# Binder substitutions at the interface with a Conexibacter deaminase

The target was 2-iminobutanoate/2-iminopropanoate deaminase from Conexibacter.

Target sequence: MKRQVRTDKTPAPSGSYSQAIVSGGVVYTAGQGPFRPGSDEPVGEDVAAQTRQTLENLAAVLEAAGSSMEAVVKTTVFLHDLGEFAEFDAVYAEYFPDPKPARSTIGCDLGFFKVEIEAVAAVTS

Starting minibinder: MERAERIKRLARELIEEVEALEGQMDPEERERLKRILREAVEAVESGDPERIREKARDAMYAAQRILFGVYGSLKSPTERAFYEEVQELLQ

Predicted starting complex, target first:
Amino acid sequence: MKRQVRTDKTPAPSGSYSQAIVSGGVVYTAGQGPFRPGSDEPVGEDVAAQTRQTLENLAAVLEAAGSSMEAVVKTTVFLHDLGEFAEFDAVYAEYFPDPKPARSTIGCDLGFFKVEIEAVAAVTS
Amino acid sequence: MERAERIKRLARELIEEVEALEGQMDPEERERLKRILREAVEAVESGDPERIREKARDAMYAAQRILFGVYGSLKSPTERAFYEEVQELLQ
């Protein structure tokens, strides 16, 4: 049995997907980008600023799902430019307490924005 | 200008592409993207350079975000051409 998560604090889905799904006490988020509701432009010009906004969106989706950043067990990170990894990672590390979630990081063409992050987390409330 | 005319043509082609994506897009986002693209066409028709820059920029960002939800990181040839022309305009 699965439950759709909906929140106005992050952009609505533009395609055939949910912001997150809860099933079996686990949250599965869609990939979050560096966007705010009501705007189509990435927030911030560098990967650090865009990572911060992306992680703020992730936190908001997790909260709406009854979870939190502390409950994240796995992330998948898509970076437009792997040469910017260190700058991305400095911000990323601020958002996850120890022990850090398991992580995969991969480079891919995101077009006009620099970072997308999806997460798997335990429901905590 | 020739670039603005190309932007208008490509925006119209993107409207047709978005029309064809019925069932693959959120209906409200699909209608919103079409409206924003039509506004870019109208801006070019007005001949006002500042309005053209503003509306072309809006259309590029809306198309990139909304169509990413459909195509992911892939871009149609029309998308690619449109973004290139708008990026050149904004430089």
């Amino acid at each position: 049995m699965k439950r759709q998560v909906r929140t106005d604090k992050t952009p609505a889905p533009s395609g055939s997907y949910s912001q997150a799904i809860v099933s079996g006490g686990v949250v599965y988020t869609a990939g979050q980008g560096p966007f705010r509701p009501g705007s189509d432009e990435p927030v911030g010009e560098d990967v650090a600023a865009q990572t911060r906004q992306t992680l703020e969106n992730l936190a908001a989706v997790l909260e709406a799902a009854g979870s939190s950043m502390e409950a994240v067990v796995k992330t998948t990170v898509f970076l437009h430019d792997l040469g910017e990894f260190a700058e991305f990672d400095a911000v990323y590390a601020e958002y996850f307490p120890d022990p850090k979630p398991a992580r995969s990081t991969i480079g891919c063409d995101l077009g006009f924005f620099k970072v997308e992050i999806e997460a798997v987390a335990a429901v905590t409330s | 200008m020739e670039r603005a005319e190309r932007i208008k043509r490509l925006a119209r082609e993107l409207i047709e592409e978005v029309e064809a994506l019925e069932g693959q897009m959120d209906p409200e986002e699909r209608e919103r993207l079409k409206r924003i693209l039509r506004e870019a066409v109208e801006a070019v028709e007005s001949g006002d350079p500042e309005r053209i820059r503003e509306k072309a920029r809006d259309a590029m960002y809306a198309a990139q975000r909304i169509l990413f939800g459909v195509y992911g990181s892939l871009k149609s040839p029309t998308e690619r051409a449109f973004y290139e022309e708008v990026q050149e305009l904004l430089q």

All structures and effects described here came from comparing computational predictions, and none was measured.

## Binder helix 3 and the loop that follows it

Phe68His, in helix 3 of the binder, gave a predicted gain. Phe68 had packed against the target's Leu110 and Phe113. Histidine gave up the Leu110 contact but stayed against Phe113 and formed a hydrogen bond with Glu116, on a target strand. A ring with polar atoms probably suited this border between hydrophobic and acidic residues. The variant became the baseline.

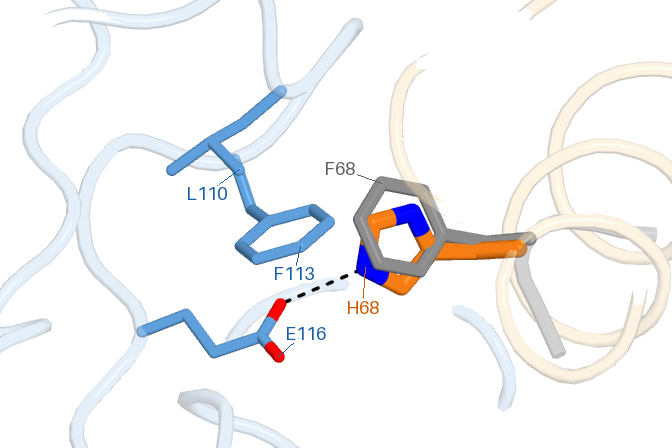
Binder Phe68His, with the old side chain in gray, the new one in orange and target Leu110, Phe113 and Glu116 in blue. The close-ups each come from a single predicted structure, whose polar contacts are dashed; only those that persist from model to model count as bonds in the text.

Lys75Asn was computed to be neutral and was not kept. The lysine, in the binder loop after helix 3, had only grazed target Asp109, Leu110 and Gly111, and asparagine made no lasting contact. The positive charge apparently contributed little.

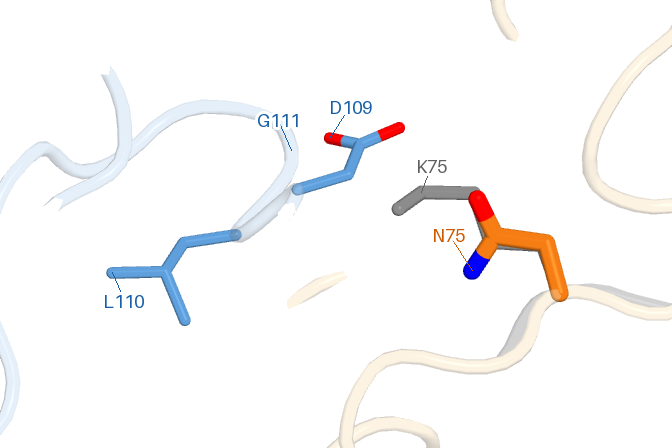
Binder Lys75Asn beside target Asp109, Leu110 and Gly111.

Tyr61Val/Ala62Glu produced a large predicted loss, and the binder could no longer be placed reliably. In helix 3, Tyr61 had lain against target Asp40, Glu41 and Pro42, and Ala62 against Asp40. Valine removed a broad packing surface, while glutamate brought a negative charge toward an acidic loop. Either could have been responsible.

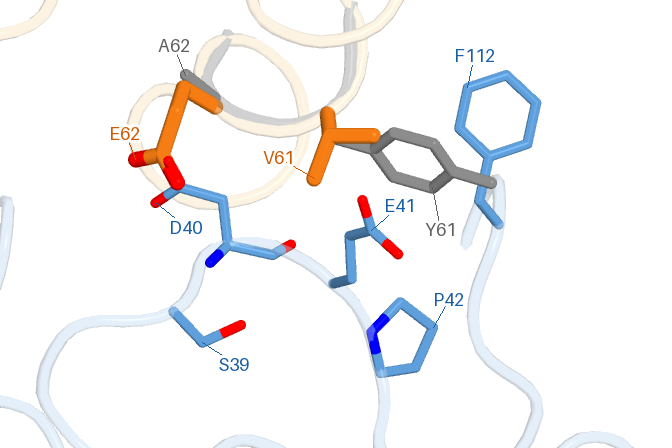
Binder Tyr61Val/Ala62Glu laid onto the baseline pose, with target Asp40, Glu41, Pro42 and Phe112.

Gly69Ser was computed to be unfavorable. The helix 3 glycine had sat lightly against the target loop from Ser14 to Tyr17. Serine packed on Ser14 and Tyr17, and binder Arg65 gained a hydrogen bond to Ser14. However, the backbone of binder Ile66 lost its bond to Ser14, and binder Met60 and Gln87 left target Phe112. The added side chain may have shifted the binder without enough compensation.

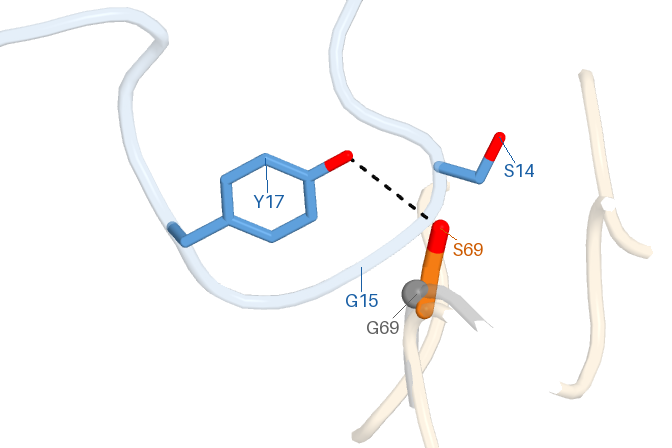
Binder Gly69Ser near target Ser14, Gly15 and Tyr17.

Ser73Glu also gave a predicted loss. This loop serine had only brushed target Asp109. Glutamate reached target Phe78 and Cys108, and binder Lys75 gained a hydrogen bond to the Asp109 backbone. The new carboxylate lay close to target Glu116, however, and repulsion between the two probably outweighed the added contacts.

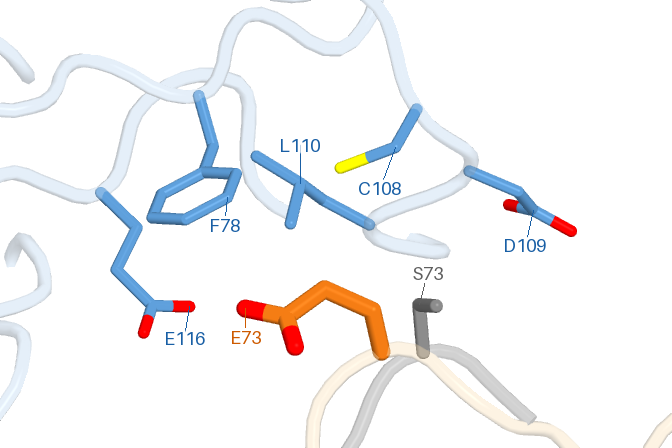
Binder Ser73Glu among target Phe78, Cys108, Asp109 and Glu116.

## The target's Ser14 and Asp40 loops

Met25Asn/Ile36Asn was computed to be strongly unfavorable and left the docking uncertain. Met25, in the binder loop before helix 2, had been at the fringe of target Ser14 and Gly15, and Ile36, in helix 2, at the fringe of Asp40. Such faint contacts did not explain the result. Replacing two hydrophobic side chains with polar ones may have disturbed the binder's own packing.

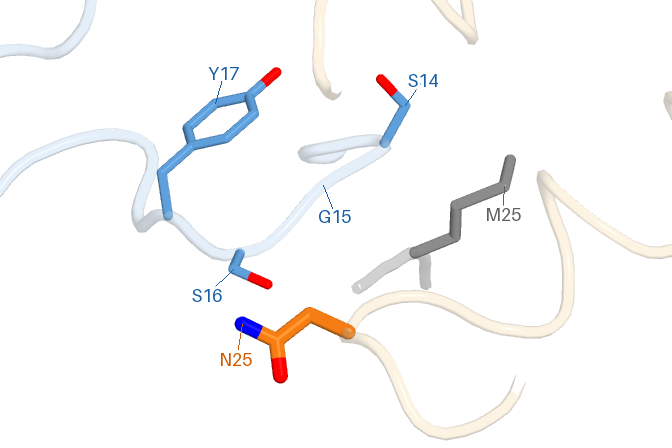
Binder Met25Asn laid onto the baseline pose, with target Ser14, Gly15, Ser16 and Tyr17.

A large predicted loss followed Ile66Tyr, for which no dependable binding mode emerged. Ile66, in helix 3, had packed on target Ser14 and hydrogen-bonded to it through its backbone. Tyrosine has the same backbone groups, so its larger side chain was the likely problem in this close approach.

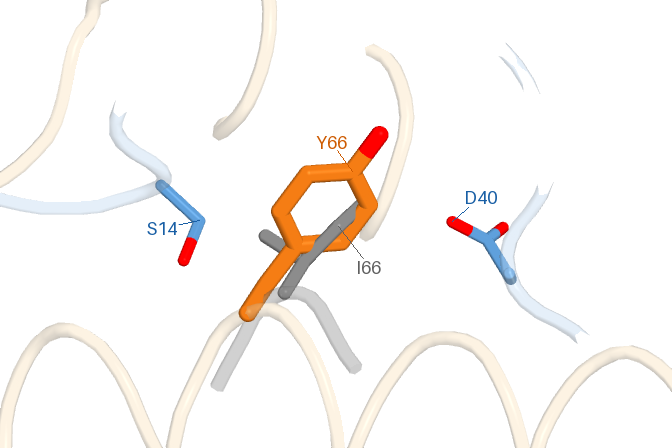
Binder Ile66Tyr with target Ser14 and Asp40.

Glu29Arg/Arg57Met was computed to be highly unfavorable, again without a well-defined complex. Glu29, in helix 2, had rested on target Ser14, and Arg57, in helix 3, had formed a salt bridge with target Glu41. Methionine could not replace that charge pair, and arginine changed both size and charge beside Ser14. The two effects were not separated.

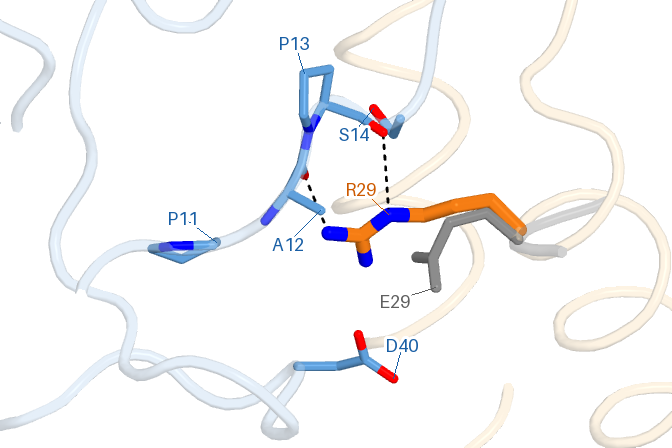
Binder Glu29Arg with target Pro11, Ala12, Pro13, Ser14 and Asp40.

## Binder helix 3 and its neighbors

Gln64Leu/Arg65Phe, both in helix 3, resulted in a predicted loss. Leu64 still packed on target Phe112 but lacked the glutamine's hydrogen bond to the Leu110 backbone. Phe65 kept the arginine's packing on target Phe35 and Asp40 and added Pro11, but could not form its salt bridge with Asp40. Binder Ser73 moved onto Phe112 as binder Met60 and Gln87 left it. Hydrophobic contact seemed a poor exchange for the polar bonds, although neither substitution was tested alone.

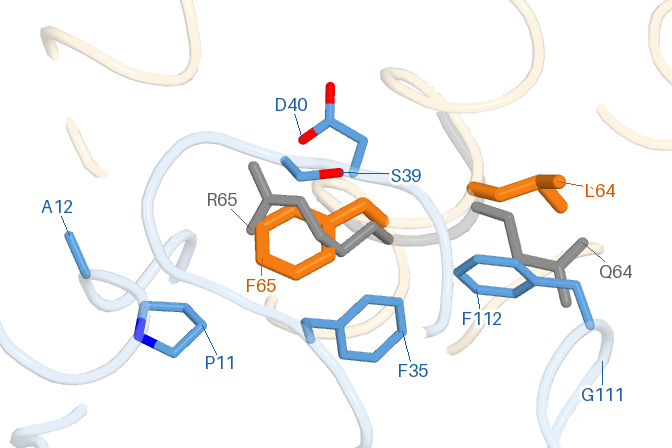
Binder Gln64Leu/Arg65Phe with target Pro11, Phe35, Asp40, Gly111 and Phe112.

His68Tyr/Gly69Asp made no appreciable predicted difference and was not retained. Tyr68 preserved the contact with target Phe113 and the hydrogen bond to Glu116, and also reached Leu110. Asp69, unlike glycine, packed on target Ser14 and Tyr17, with hydrogen bonds to the Ser14 backbone and to Tyr17. Elsewhere, binder Glu29 bonded to Ser14, Ser73 bonded to the Asp109 backbone, and Arg65 packed on Phe112. These additions may have offset the loss of the same Met60, Ile66 and Gln87 interactions that Gly69Ser had disrupted.

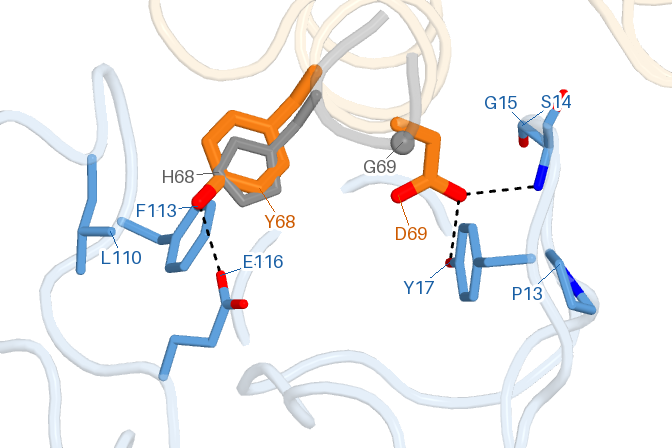
Binder His68Tyr/Gly69Asp with target Ser14, Tyr17, Leu110, Phe113 and Glu116.

Lys75Ala was computed to be neutral, so lysine stayed. Alanine gave up the glancing contacts with target Asp109 through Gly111 and made no steady replacement. As with asparagine, this suggested that the interface did not depend on the side chain here.

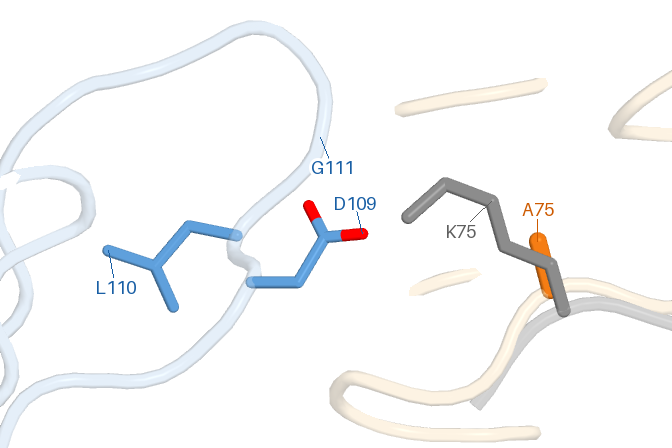
Binder Lys75Ala beside target Asp109, Leu110 and Gly111.

Asp26Thr, in the loop before helix 2, likewise brought neither a predicted gain nor a loss and was set aside. Threonine retained the aspartate's packing and backbone-to-backbone hydrogen bond with target Ser14, and added a bond to the Pro13 backbone. Neither that extra bond nor removal of the charge appeared to matter much.

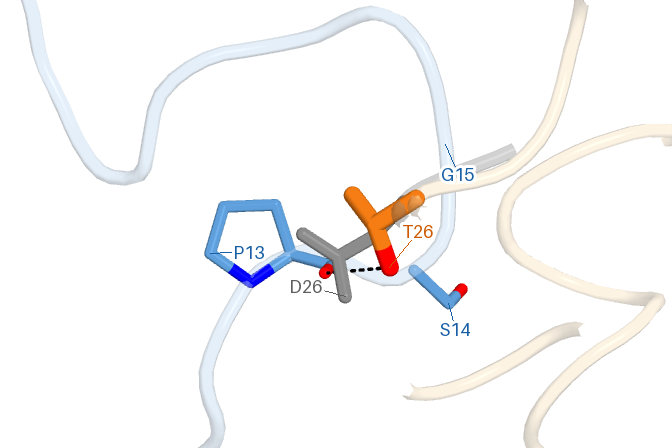
Binder Asp26Thr against target Pro13, Ser14 and Gly15.

Arg65His/Tyr83Met left the prediction essentially unchanged and was not adopted. His65 still packed on target Phe35 and Asp40, with a hydrogen bond to Asp40 in place of the salt bridge. In helix 4, Met83 packed on target Phe112 as tyrosine had. Each replacement seemed to preserve the role of the original residue.

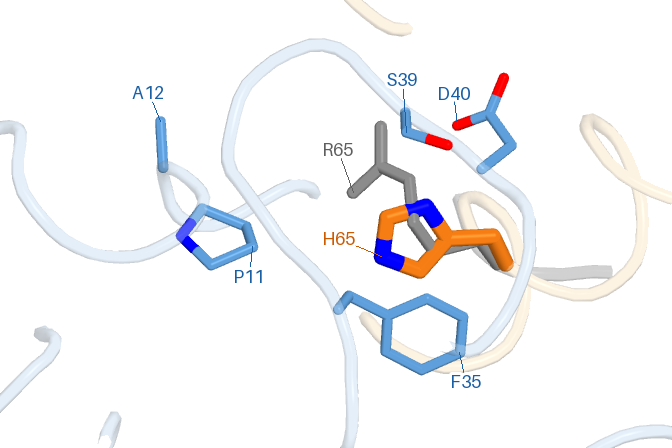
Binder Arg65His with target Pro11, Phe35, Ser39 and Asp40.

Asp26Thr/Arg65Leu caused a large predicted loss, leaving the binder without a credible placement. In the baseline, Asp26 had bonded to target Ser14, and Arg65 had packed on Phe35 and paired with Asp40. Because Asp26Thr alone was neutral, the result implicated leucine, alone or in this combination. Leucine offered neither the polar bond of arginine or histidine nor the flat ring of phenylalanine, all of which had appeared in well-defined complexes.

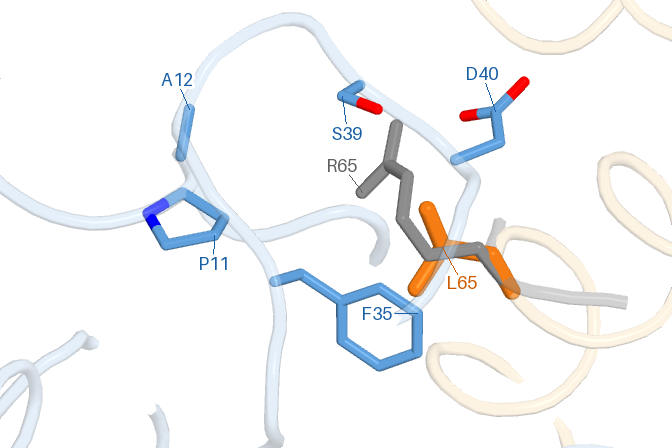
Binder Arg65Leu with target Pro11, Phe35, Ser39 and Asp40.

Asp26Ser/Gln64Asn gave a large predicted gain and became the baseline, with His68 carried forward. Ser26 kept the backbone-to-backbone bond with target Ser14 but lost the aspartate's packing there. Asn64 retained the glutamine's bond to the Leu110 backbone and its packing on Phe112, and added a bond to the Phe112 backbone and packing on Gly111. Binder Ser73 now contacted target Cys108, and binder Lys75 bonded to the Asp109 backbone. The shorter amide plausibly fitted this target loop more closely, but no variant isolated it from Ser26.

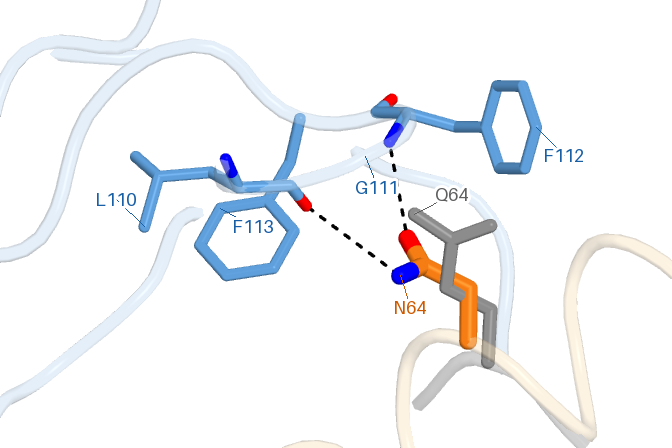
Binder Gln64Asn against target Leu110, Gly111, Phe112 and Phe113.

Ala62Glu/His68Phe was computed to be strongly unfavorable, with no reliable docking. Ala62 had packed on target Asp40, while His68 had contacted Phe113 and bonded to Glu116, a bond phenylalanine cannot make. The starting design had docked with Phe68, whereas both variants containing Glu62 lost a defined position. Crowding or repulsion at Asp40 was therefore the stronger suspect, although Ala62Glu was never tested alone.

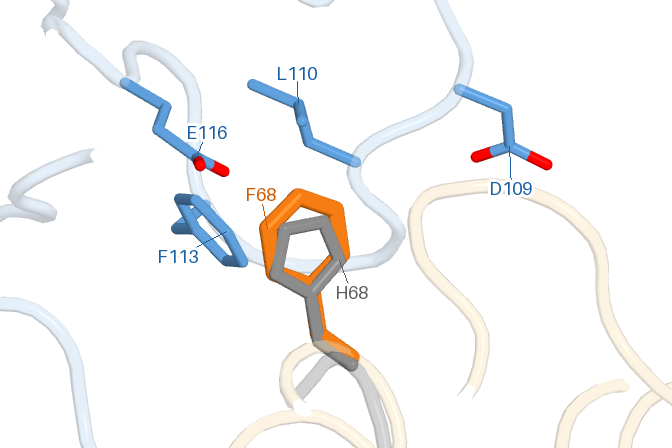
Binder His68Phe laid onto the baseline pose, with target Asp109, Leu110, Phe113 and Glu116.

## Binder loops at the edges of the site

Met1Ser/Lys75Arg was computed to be neutral and was not carried forward. Neither methionine nor serine at the binder's N-terminus made steady contact with the target. Arg75 exchanged the lysine's bond to the target Asp109 backbone for a salt bridge with that residue. A charge pair on a peripheral loop may have added little because water competes for both partners.

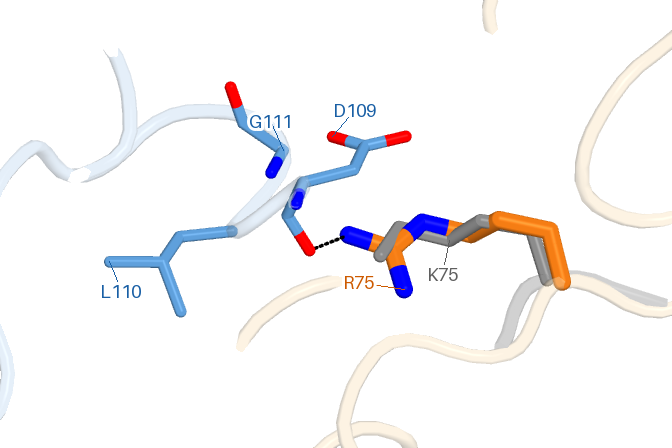
Binder Lys75Arg with target Asp109, Leu110 and Gly111.

Met25Gln gave a predicted loss. Methionine had only skimmed target Ser14 and Gly15. Glutamine packed on Ser16 instead, and binder Ser26 lost its backbone bond with Ser14. Together with the earlier variant containing Asn25, this suggested that methionine helped hold the binder loop in position.

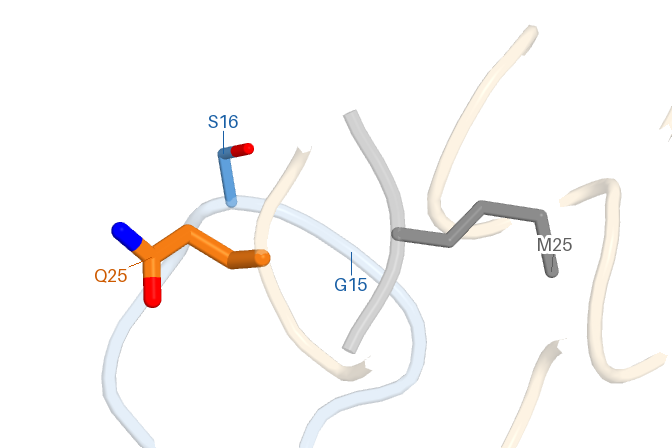
Binder Met25Gln near target Gly15 and Ser16, with the baseline binder laid onto the new pose.

## What the predictions favor at this interface

The best design carried Asp26Ser/Gln64Asn/Phe68His. It showed a large predicted gain over the start and had a confidently modelled interface.

Final minibinder: MERAERIKRLARELIEEVEALEGQMSPEERERLKRILREAVEAVESGDPERIREKARDAMYAANRILHGVYGSLKSPTERAFYEEVQELLQ

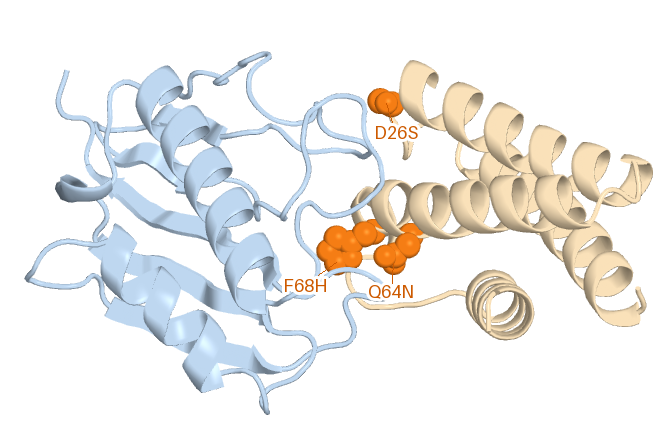
The final complex, with the target in pale blue, the binder in pale orange and the side chains that differ from the start as orange spheres.

Along the target's Cys108 to Phe113 loop, the predictions favored packing combined with well-placed hydrogen bonds. Asn64, introduced together with Ser26, engaged the loop's backbone, while binder Met60, Tyr61, Tyr83 and Gln87 packed on Phe112. Binder position 68 favored a ring able to contact Phe113 and bond to Glu116. Histidine did both, as did tyrosine in a neutral paired variant.

Against the target's acidic Asp40 and Glu41, the best design kept salt bridges from binder Arg32, Arg57 and Arg65, with a broad Tyr61 and a small Ala62. Position 65 appeared to need a polar partner for Asp40, either arginine or histidine. At target Ser14, the predictions favored preserving the backbone bonds from binder residues 26 and 66, alongside Met25, Glu29 and Gly69.

The predictions argued against glutamate at binder position 73 and probably 62, both near target carboxylates. They also disfavored tyrosine at 66, serine at 69, polar amides at 25 and variants with purely hydrophobic residues at 65. Position 75 tolerated every replacement tried, and added contacts did not by themselves ensure a predicted gain.